Substitutions in a nanobody directed against a Chloroflexota UPF0033 domain

The surface covered by this nanobody consists of one face of a helix and the neighbouring edge of a β-sheet in a UPF0033 domain-containing protein from Chloroflexota. All structures and binding changes described here are computational predictions, not experimental observations.

Target sequence: MDRRQSDRTYQLIGCPDFLSHRKGIPMALKQLDVRGEICPYPMMKTVQALKKLSPADQGLEVITDHAPALETIPTQAARLGYQATIEETGSPEWRITLTRS

Starting nanobody: DVQLVESGGGLVQPGGSLRLSCAASGRTSGIYTMGWFRQAPGKEREFVVAISRSGGTFDAVSLEGRFTISRDNAKNTVYLQINSLRPEDTAVYYCASLNLEFSSSGRPTGGSWYWGQGTLVTVSS

Here is the predicted structure of the unmutated complex.
């Protein structure tokens, strides 16, 4: 496992996964926490993380509190072959789930 | 909900051009980005080009600028101009719309891509 230096994550591709202590589904999605980041960093970090996924990874879950990311991340992910869904998880906080199309 | 209807597909010669249209109707106020994807026989659907709510455009670099998106602001319609057509451009072309959902206070609460039915483009001599 190659850990990259990121703002707040230290797992396989990104932040330490504090949500994993609550163990649940989804399985097989890597997680990226970019809360506290503003343009262009949520999108840039997401693109970098998507490019590092192995063929076995089903996709990426991105946590953001930056509303403009709700357009930029799905659009850039689509260029890399990923579909997106967005769920509100706080105010302001969203989960963007990116899966291979 | 939003409905997307593509038109303009057909048979064209290599080197030719074609313009596809996609009209959005229904709940169009949530549309942020519209774009085009394509799926060739036996291949996965791939991104072609998109235009954001603000007018910025994004394209797949591998398509060498042969694909141009434009928007008619008055009609909720986007167009795909395809130039210098090649046999490998043969595919079903799908219009897509990234739609956001909002609470009564205007806060985004969700969103996803919505898809049209597709229009077939065949490039053959």
């Amino acid at each position: 496992m190659d850990r990259r230096q990121s703002d707040r994550t230290y797992q396989l591709i990104g932040c330490p996964d504090f949500l994993s202590h609550r163990k649940g589904i989804p399985m097989a999605l890597k997680q990226l926490d970019v809360r506290g980041e503003i343009c262009p960093y949520p999108m840039m970090k997401t693109v970098q993380a998507l490019k590092k996924l192995s063929p076995a990874d089903q996709g990426l879950e991105v946590i953001t509190d930056h509303a403009p990311a709700l357009e930029t991340i799905p659009t850039q992910a689509a260029r890399l072959g990923y579909q997106a869904t967005i769920e509100e998880t706080g105010s302001p906080e969203w989960r963007i789930t990116l899966t291979r199309s | 909900d939003v409905q997307l209807v593509e038109s303009g597909g057909g048979l064209v010669q290599p080197g030719g051009s074609l313009r596809l249209s996609c009209a959005a109707s229904g709940r169009t106020s949530g549309i942020y980005t519209m774009g085009w994807f394509r799926q060739a026989p036996g291949k996965e659907r791939e991104f072609v080009v998109a235009i954001s709510r603000s007018g910025g455009t994004f394209d797949a670099v591998s398509l060498e600028g042969r694909f141009t998106i434009s928007r008619d602001n008055a009609k909720n319609t986007v167009y795909l101009q395809i130039n210098s057509l090649r046999p490998e451009d043969t595919a079903v072309y799908y219009c897509a719309s990234l739609n956001l959902e909002f609470s009564s206070s205007g806060r985004p609460t969700g969103g996803s891509w919505y898809w049209g039915q597709g229009t077939l483009v065949t490039v053959s001599s």

In the starting complex, CDR1 meets target E71 on the helix, while CDR2 and the framework cover target T75, A78 and R79. CDR3 spans the helix and sheet, running alongside target residues A84 to E88. Each design is made from the current lead, initially this nanobody. Residues belong to the binder unless marked as the target's.

Given L98→Y + L100→F, the model expects greatly diminished binding. Both CDR3 leucines lie against the helix, L98 on target E71 and P74 and L100 on target L70. With two aromatic rings in their place, the nanobody has no reliable bound orientation. Crowding is plausible, but neither substitution can be blamed individually.

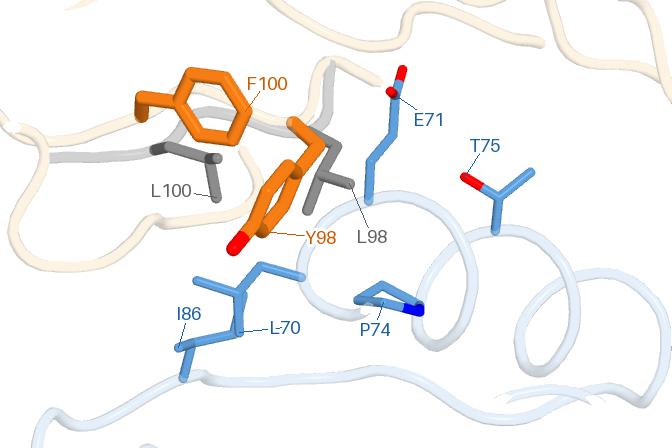
L98→Y + L100→F overlaid on the earlier pose, with old side chains gray, new ones orange and target L70, E71, P74, T75 and I86 blue. Only one of the repeated predictions is pictured each time, with dashes for its possible hydrogen bonds; some don't hold up in repeat predictions, and the text doesn't count them.

T33→V is a probable large impairment. T33 in CDR1 hydrogen-bonds to target E71, and the valine variant cannot be placed with confidence. Valine keeps the branched shape of threonine but has a methyl in place of the hydroxyl, suggesting that the polar group matters in this background.

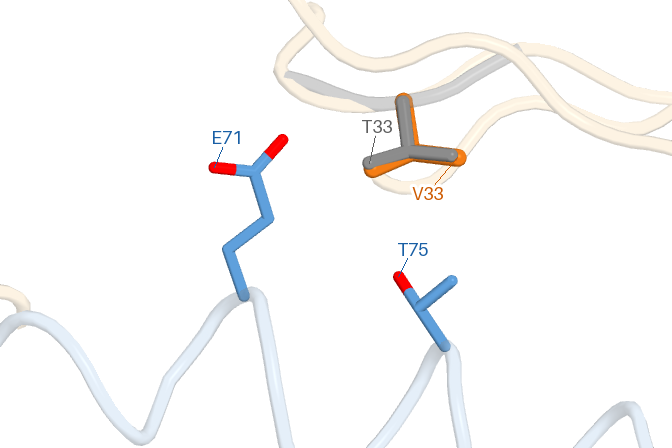
T33→V beside target E71 and T75.

If W113→F is made, the current lead is predicted to remain much the better binder. W113 in CDR3 touches target A78 on the helix and A84 on the sheet, whereas the variant's position is uncertain. Alanines leave room for a large partner, and the smaller phenyl ring may fail to span them as the indole does.

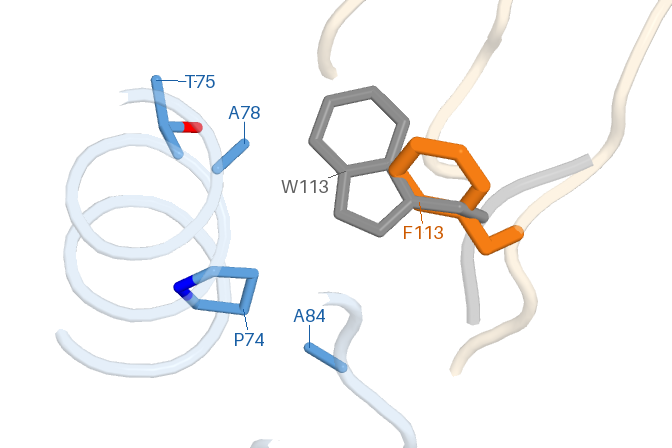
W113→F with target P74, T75, A78 and A84.

With P108→Y + W113→I, the model expects far weaker binding. P108 in CDR3 rests on target L70 and W94 and makes a backbone hydrogen bond to the latter. This design loses both the rigid proline and the broad indole of W113. It gives no dependable complex, and the two effects cannot be separated.

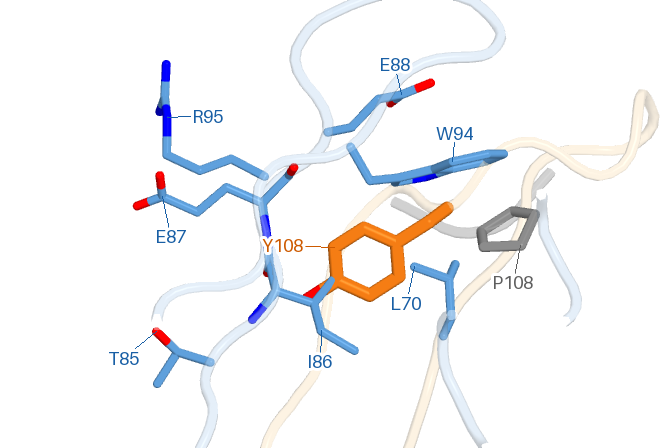
P108→Y near target L70, I86, E88 and W94.

L98→V brings a large predicted loss. The shorter, β-branched valine probably cannot reach target E71 and P74 as leucine does, although the new contacts are unresolved. Hydrophobic character alone appears insufficient at this position.

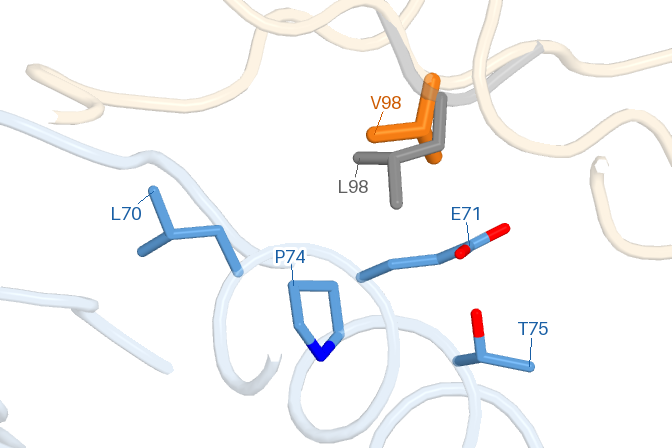
L98→V facing target L70, E71, P74 and T75.

If G111→F is introduced, the current lead stays far ahead in computed binding. G111 in CDR3 pairs with target I86 through a main-chain hydrogen bond, as neighbouring β-strands do. The variant finds no settled position. Phenylalanine has the same backbone groups, but its bulk may prevent the close approach or loop conformation that glycine allows.

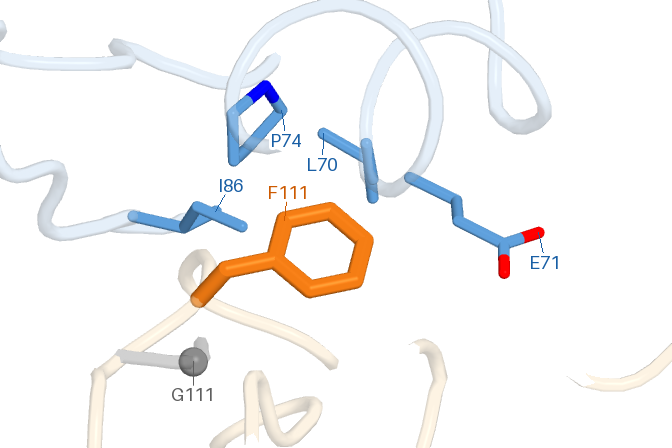
G111→F with target L70, E71, P74 and I86.

Given G111→I + S112→R, binding is expected to fall sharply. S112 lies against target T85, immediately beside the pairing of G111 with target I86, and no reliable interface emerges once both are enlarged. The result fits a need for glycine at position 111, though the arginine may also contribute.

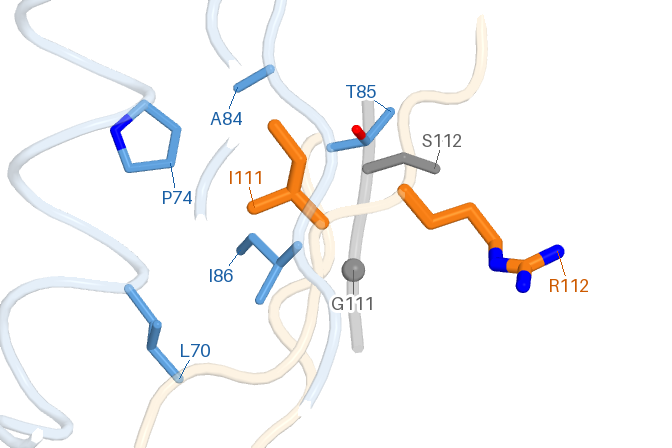
G111→I + S112→R alongside target A84, T85 and I86.

T109→N is a severe impairment in the model. T109 continues the main-chain pairing by bonding to target E88, while the asparagine variant has no well-defined placement. That backbone contact does not itself explain a side-chain preference. One possibility is that β-branched threonine supports an extended conformation better than asparagine does.

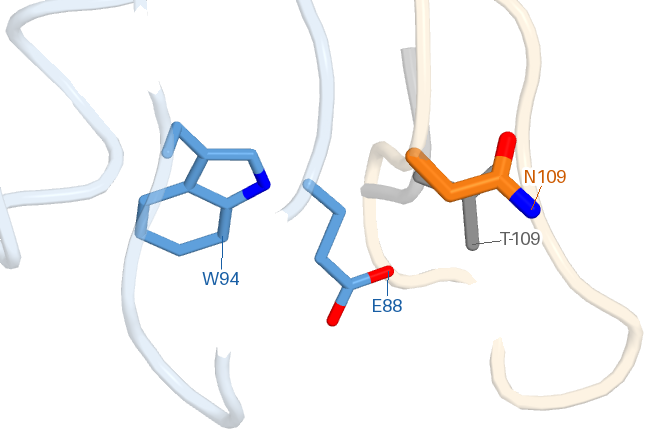
T109→N near target E88 and W94.

If P108→V goes ahead, the current lead is predicted to bind far better than the variant. Valine is nonpolar and similar in size to proline, yet the contacts with target L70 and W94 are no longer modelled with confidence. The proline ring may both fit this patch and hold the loop in shape, which would also be consistent with the earlier design containing Y108.

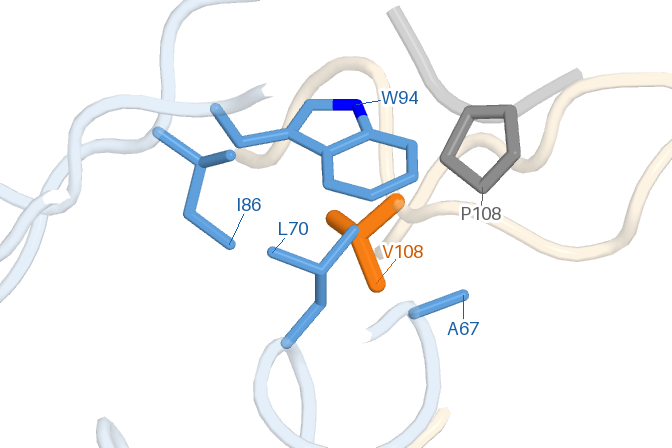
P108→V among target A67, L70, I86 and W94.

For R107→H, the model expects diminished binding, though the loss is smaller than in the preceding designs. R107 in CDR3 forms a salt bridge with target E88. Histidine is shorter and mostly uncharged at neutral pH, so it is unlikely to replace that interaction, and the variant's orientation is uncertain.

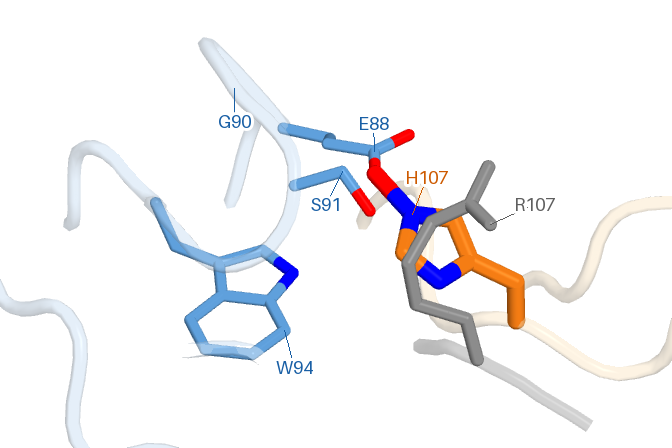
R107→H with target E88, G90, S91 and W94.

L98→E is a probable major setback. It puts a carboxylate where leucine meets target E71 and P74, and no convincing complex results. Repulsion from the target glutamate and the cost of burying a charge are both reasonable explanations.

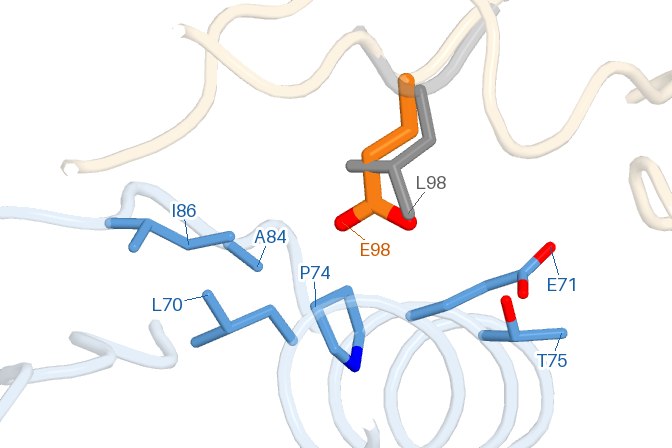
L98→E with target L70, E71, P74, A84 and I86.

If Y32→R is made, the current lead is outperformed in predicted binding. Tyrosine at this CDR1 position lies against target E71, and arginine does the same. A positive charge near the glutamate may improve electrostatic complementarity, although no salt bridge is modelled. R32 is carried forward, and this design becomes the current lead.

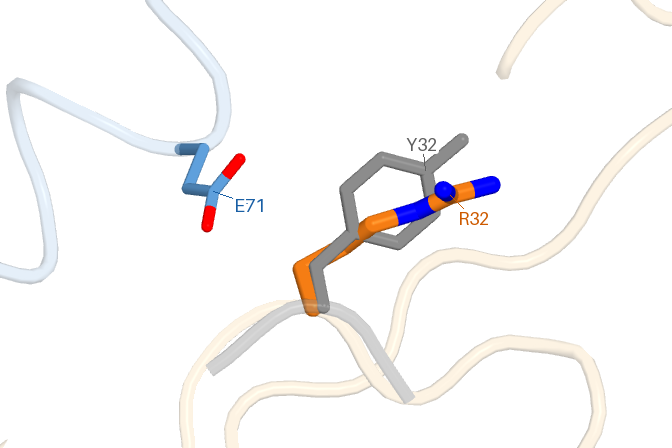
Y32→R beside target E71.

Given L100→V on the R32 background, the model expects much poorer binding. L100 makes a nonpolar contact with target L70, and the valine variant cannot be positioned reliably. As at position 98, shortening the side chain may leave a gap against the helix.

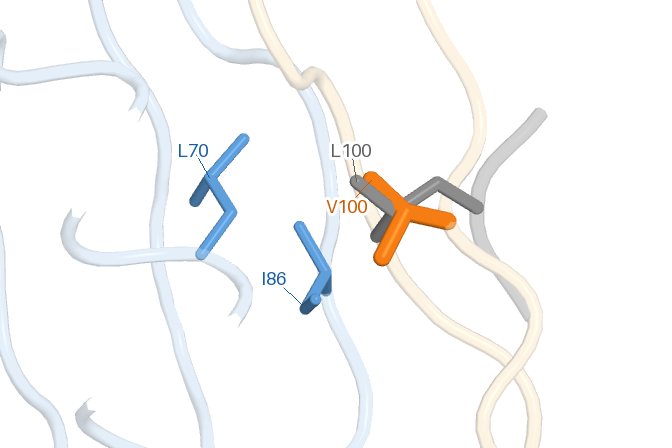
L100→V near target L70 and I86.

L100→Y + S105→N gives a large computed impairment. Tyrosine brings a bulkier, partly polar group to the contact with target L70, while S105, also in CDR3, has no persistent target contact. The variant's interface is unresolved. Position 100 is the likelier cause, but an effect of N105 on the loop cannot be excluded.

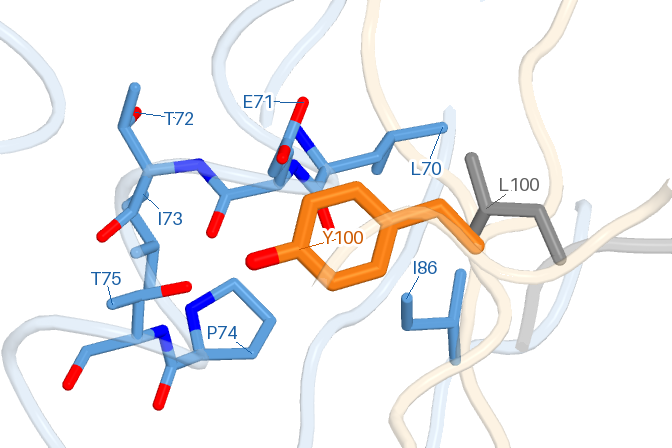
L100→Y with target L70, E71, P74 and I86.

If L100→Q + G111→F is introduced, the current lead is expected to remain by far the stronger binder. A polar amide replaces the leucine on target L70, and a ring is added where the backbone pairs with target I86. No trustworthy arrangement emerges. Because G111→F was already strongly disfavored alone, this design says little about glutamine.

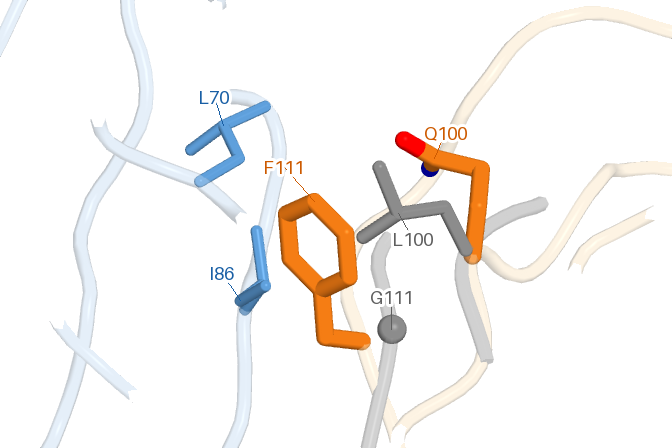
L100→Q + G111→F near target L70 and I86.

With L98→F, the model expects greatly improved binding. Leucine touches target E71 and P74, whereas phenylalanine keeps target P74 and reaches target A84 and I86 on the sheet. The ring appears to fill a nonpolar space between helix and sheet, for which valine would be too short and glutamate too polar. The gain comes despite loss of the hydrogen bond from T33 to target E71, so that bond is dispensable here. F98 joins R32 in the current lead.

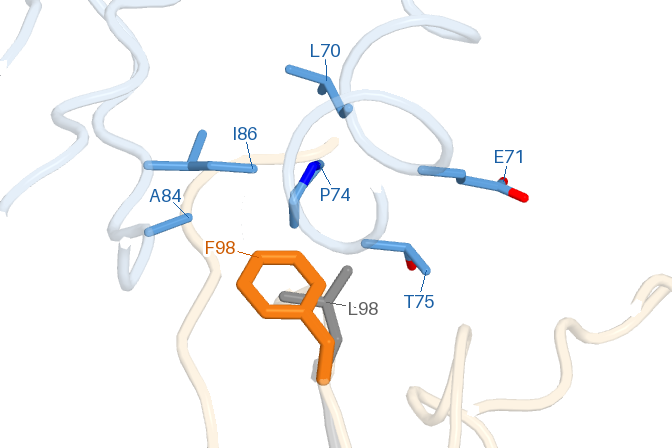
L98→F among target E71, P74, A84 and I86.

N99→V + F102→L is a probable improvement. Neither CDR3 position contacts the target consistently, before or after substitution, and the interface changes occur elsewhere. T33 regains its hydrogen bond to target E71, and both T33 and R53 in CDR2 gain backbone hydrogen bonds with that residue. R107 loses packing against target E88 but retains the salt bridge. An indirect adjustment of how the loops sit is plausible, with neither substitution individually credited. Both are carried forward.

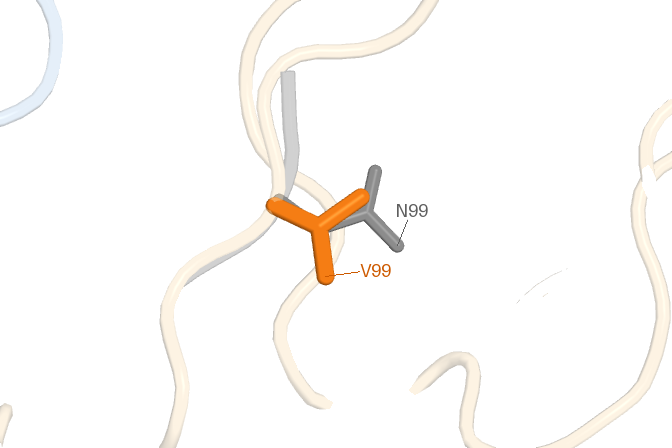
N99→V, with no target residue close enough to be drawn.

If F98→Y + P108→L is made, the current lead keeps a wide predicted advantage. Tyrosine adds a hydroxyl to the ring that meets target P74, A84 and I86, while leucine replaces the proline on target L70 and W94. The variant lacks a dependable binding mode. Burying the hydroxyl may be costly, but loss of the proline could suffice, given the result for P108→V.

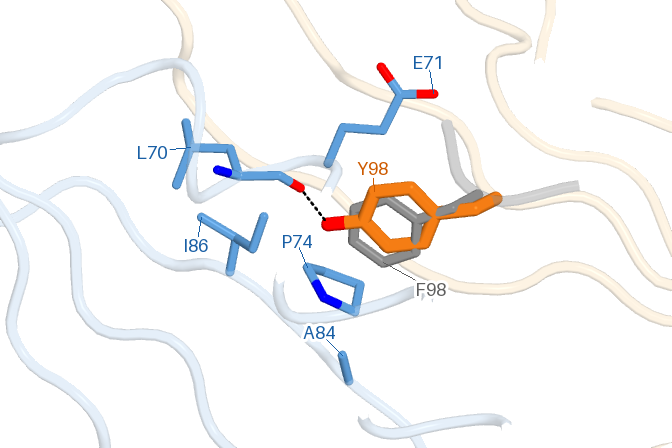
F98→Y with target L70, E71, P74, A84 and I86.

The best design overall carries Y32→R + L98→F + N99→V + F102→L. Its interface is modelled with confidence, and it is predicted to bind far better than the starting nanobody.

Final nanobody: DVQLVESGGGLVQPGGSLRLSCAASGRTSGIRTMGWFRQAPGKEREFVVAISRSGGTFDAVSLEGRFTISRDNAKNTVYLQINSLRPEDTAVYYCASFVLELSSSGRPTGGSWYWGQGTLVTVSS

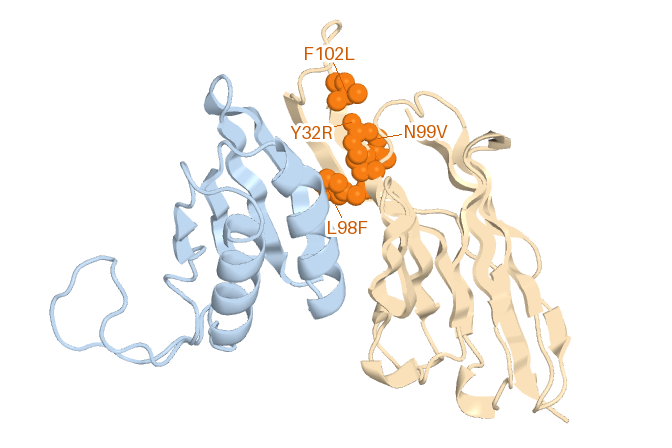
The final complex, with the target pale blue, the binder pale orange and side chains that differ from the start shown as orange spheres.

The predictions favor a binder that fills the nonpolar surface between the target's helix and sheet while pairing with the sheet edge. Phenylalanine at position 98, against target P74, A84 and I86, gives the largest gain. Around it, the preferred residues are leucine at 100 on target L70, proline at 108 on target L70 and W94, and tryptophan at 113 on target A78. Threonine at 109 and glycine at 111 are favored for main-chain pairing with target E88 and I86. F37, F47 and F58 cover the rest of the helix, and D59 makes a backbone hydrogen bond to target R79, but these positions are untested.

Near the target's glutamates, the model favors positive charge and hydrogen-bond donors: arginine at 32 and threonine at 33 for target E71, and arginine at 107 for target E88. V99 and L102 are favored as a pair without steady contacts of their own. The predictions argue against shortening the side chains at 98, 100 or 113, placing an acid at 98, removing the hydroxyl at 33 or the charge at 107, and replacing P108, T109 or G111. Even conservative exchanges, such as threonine to valine or tryptophan to phenylalanine, can carry a large predicted cost on this surface.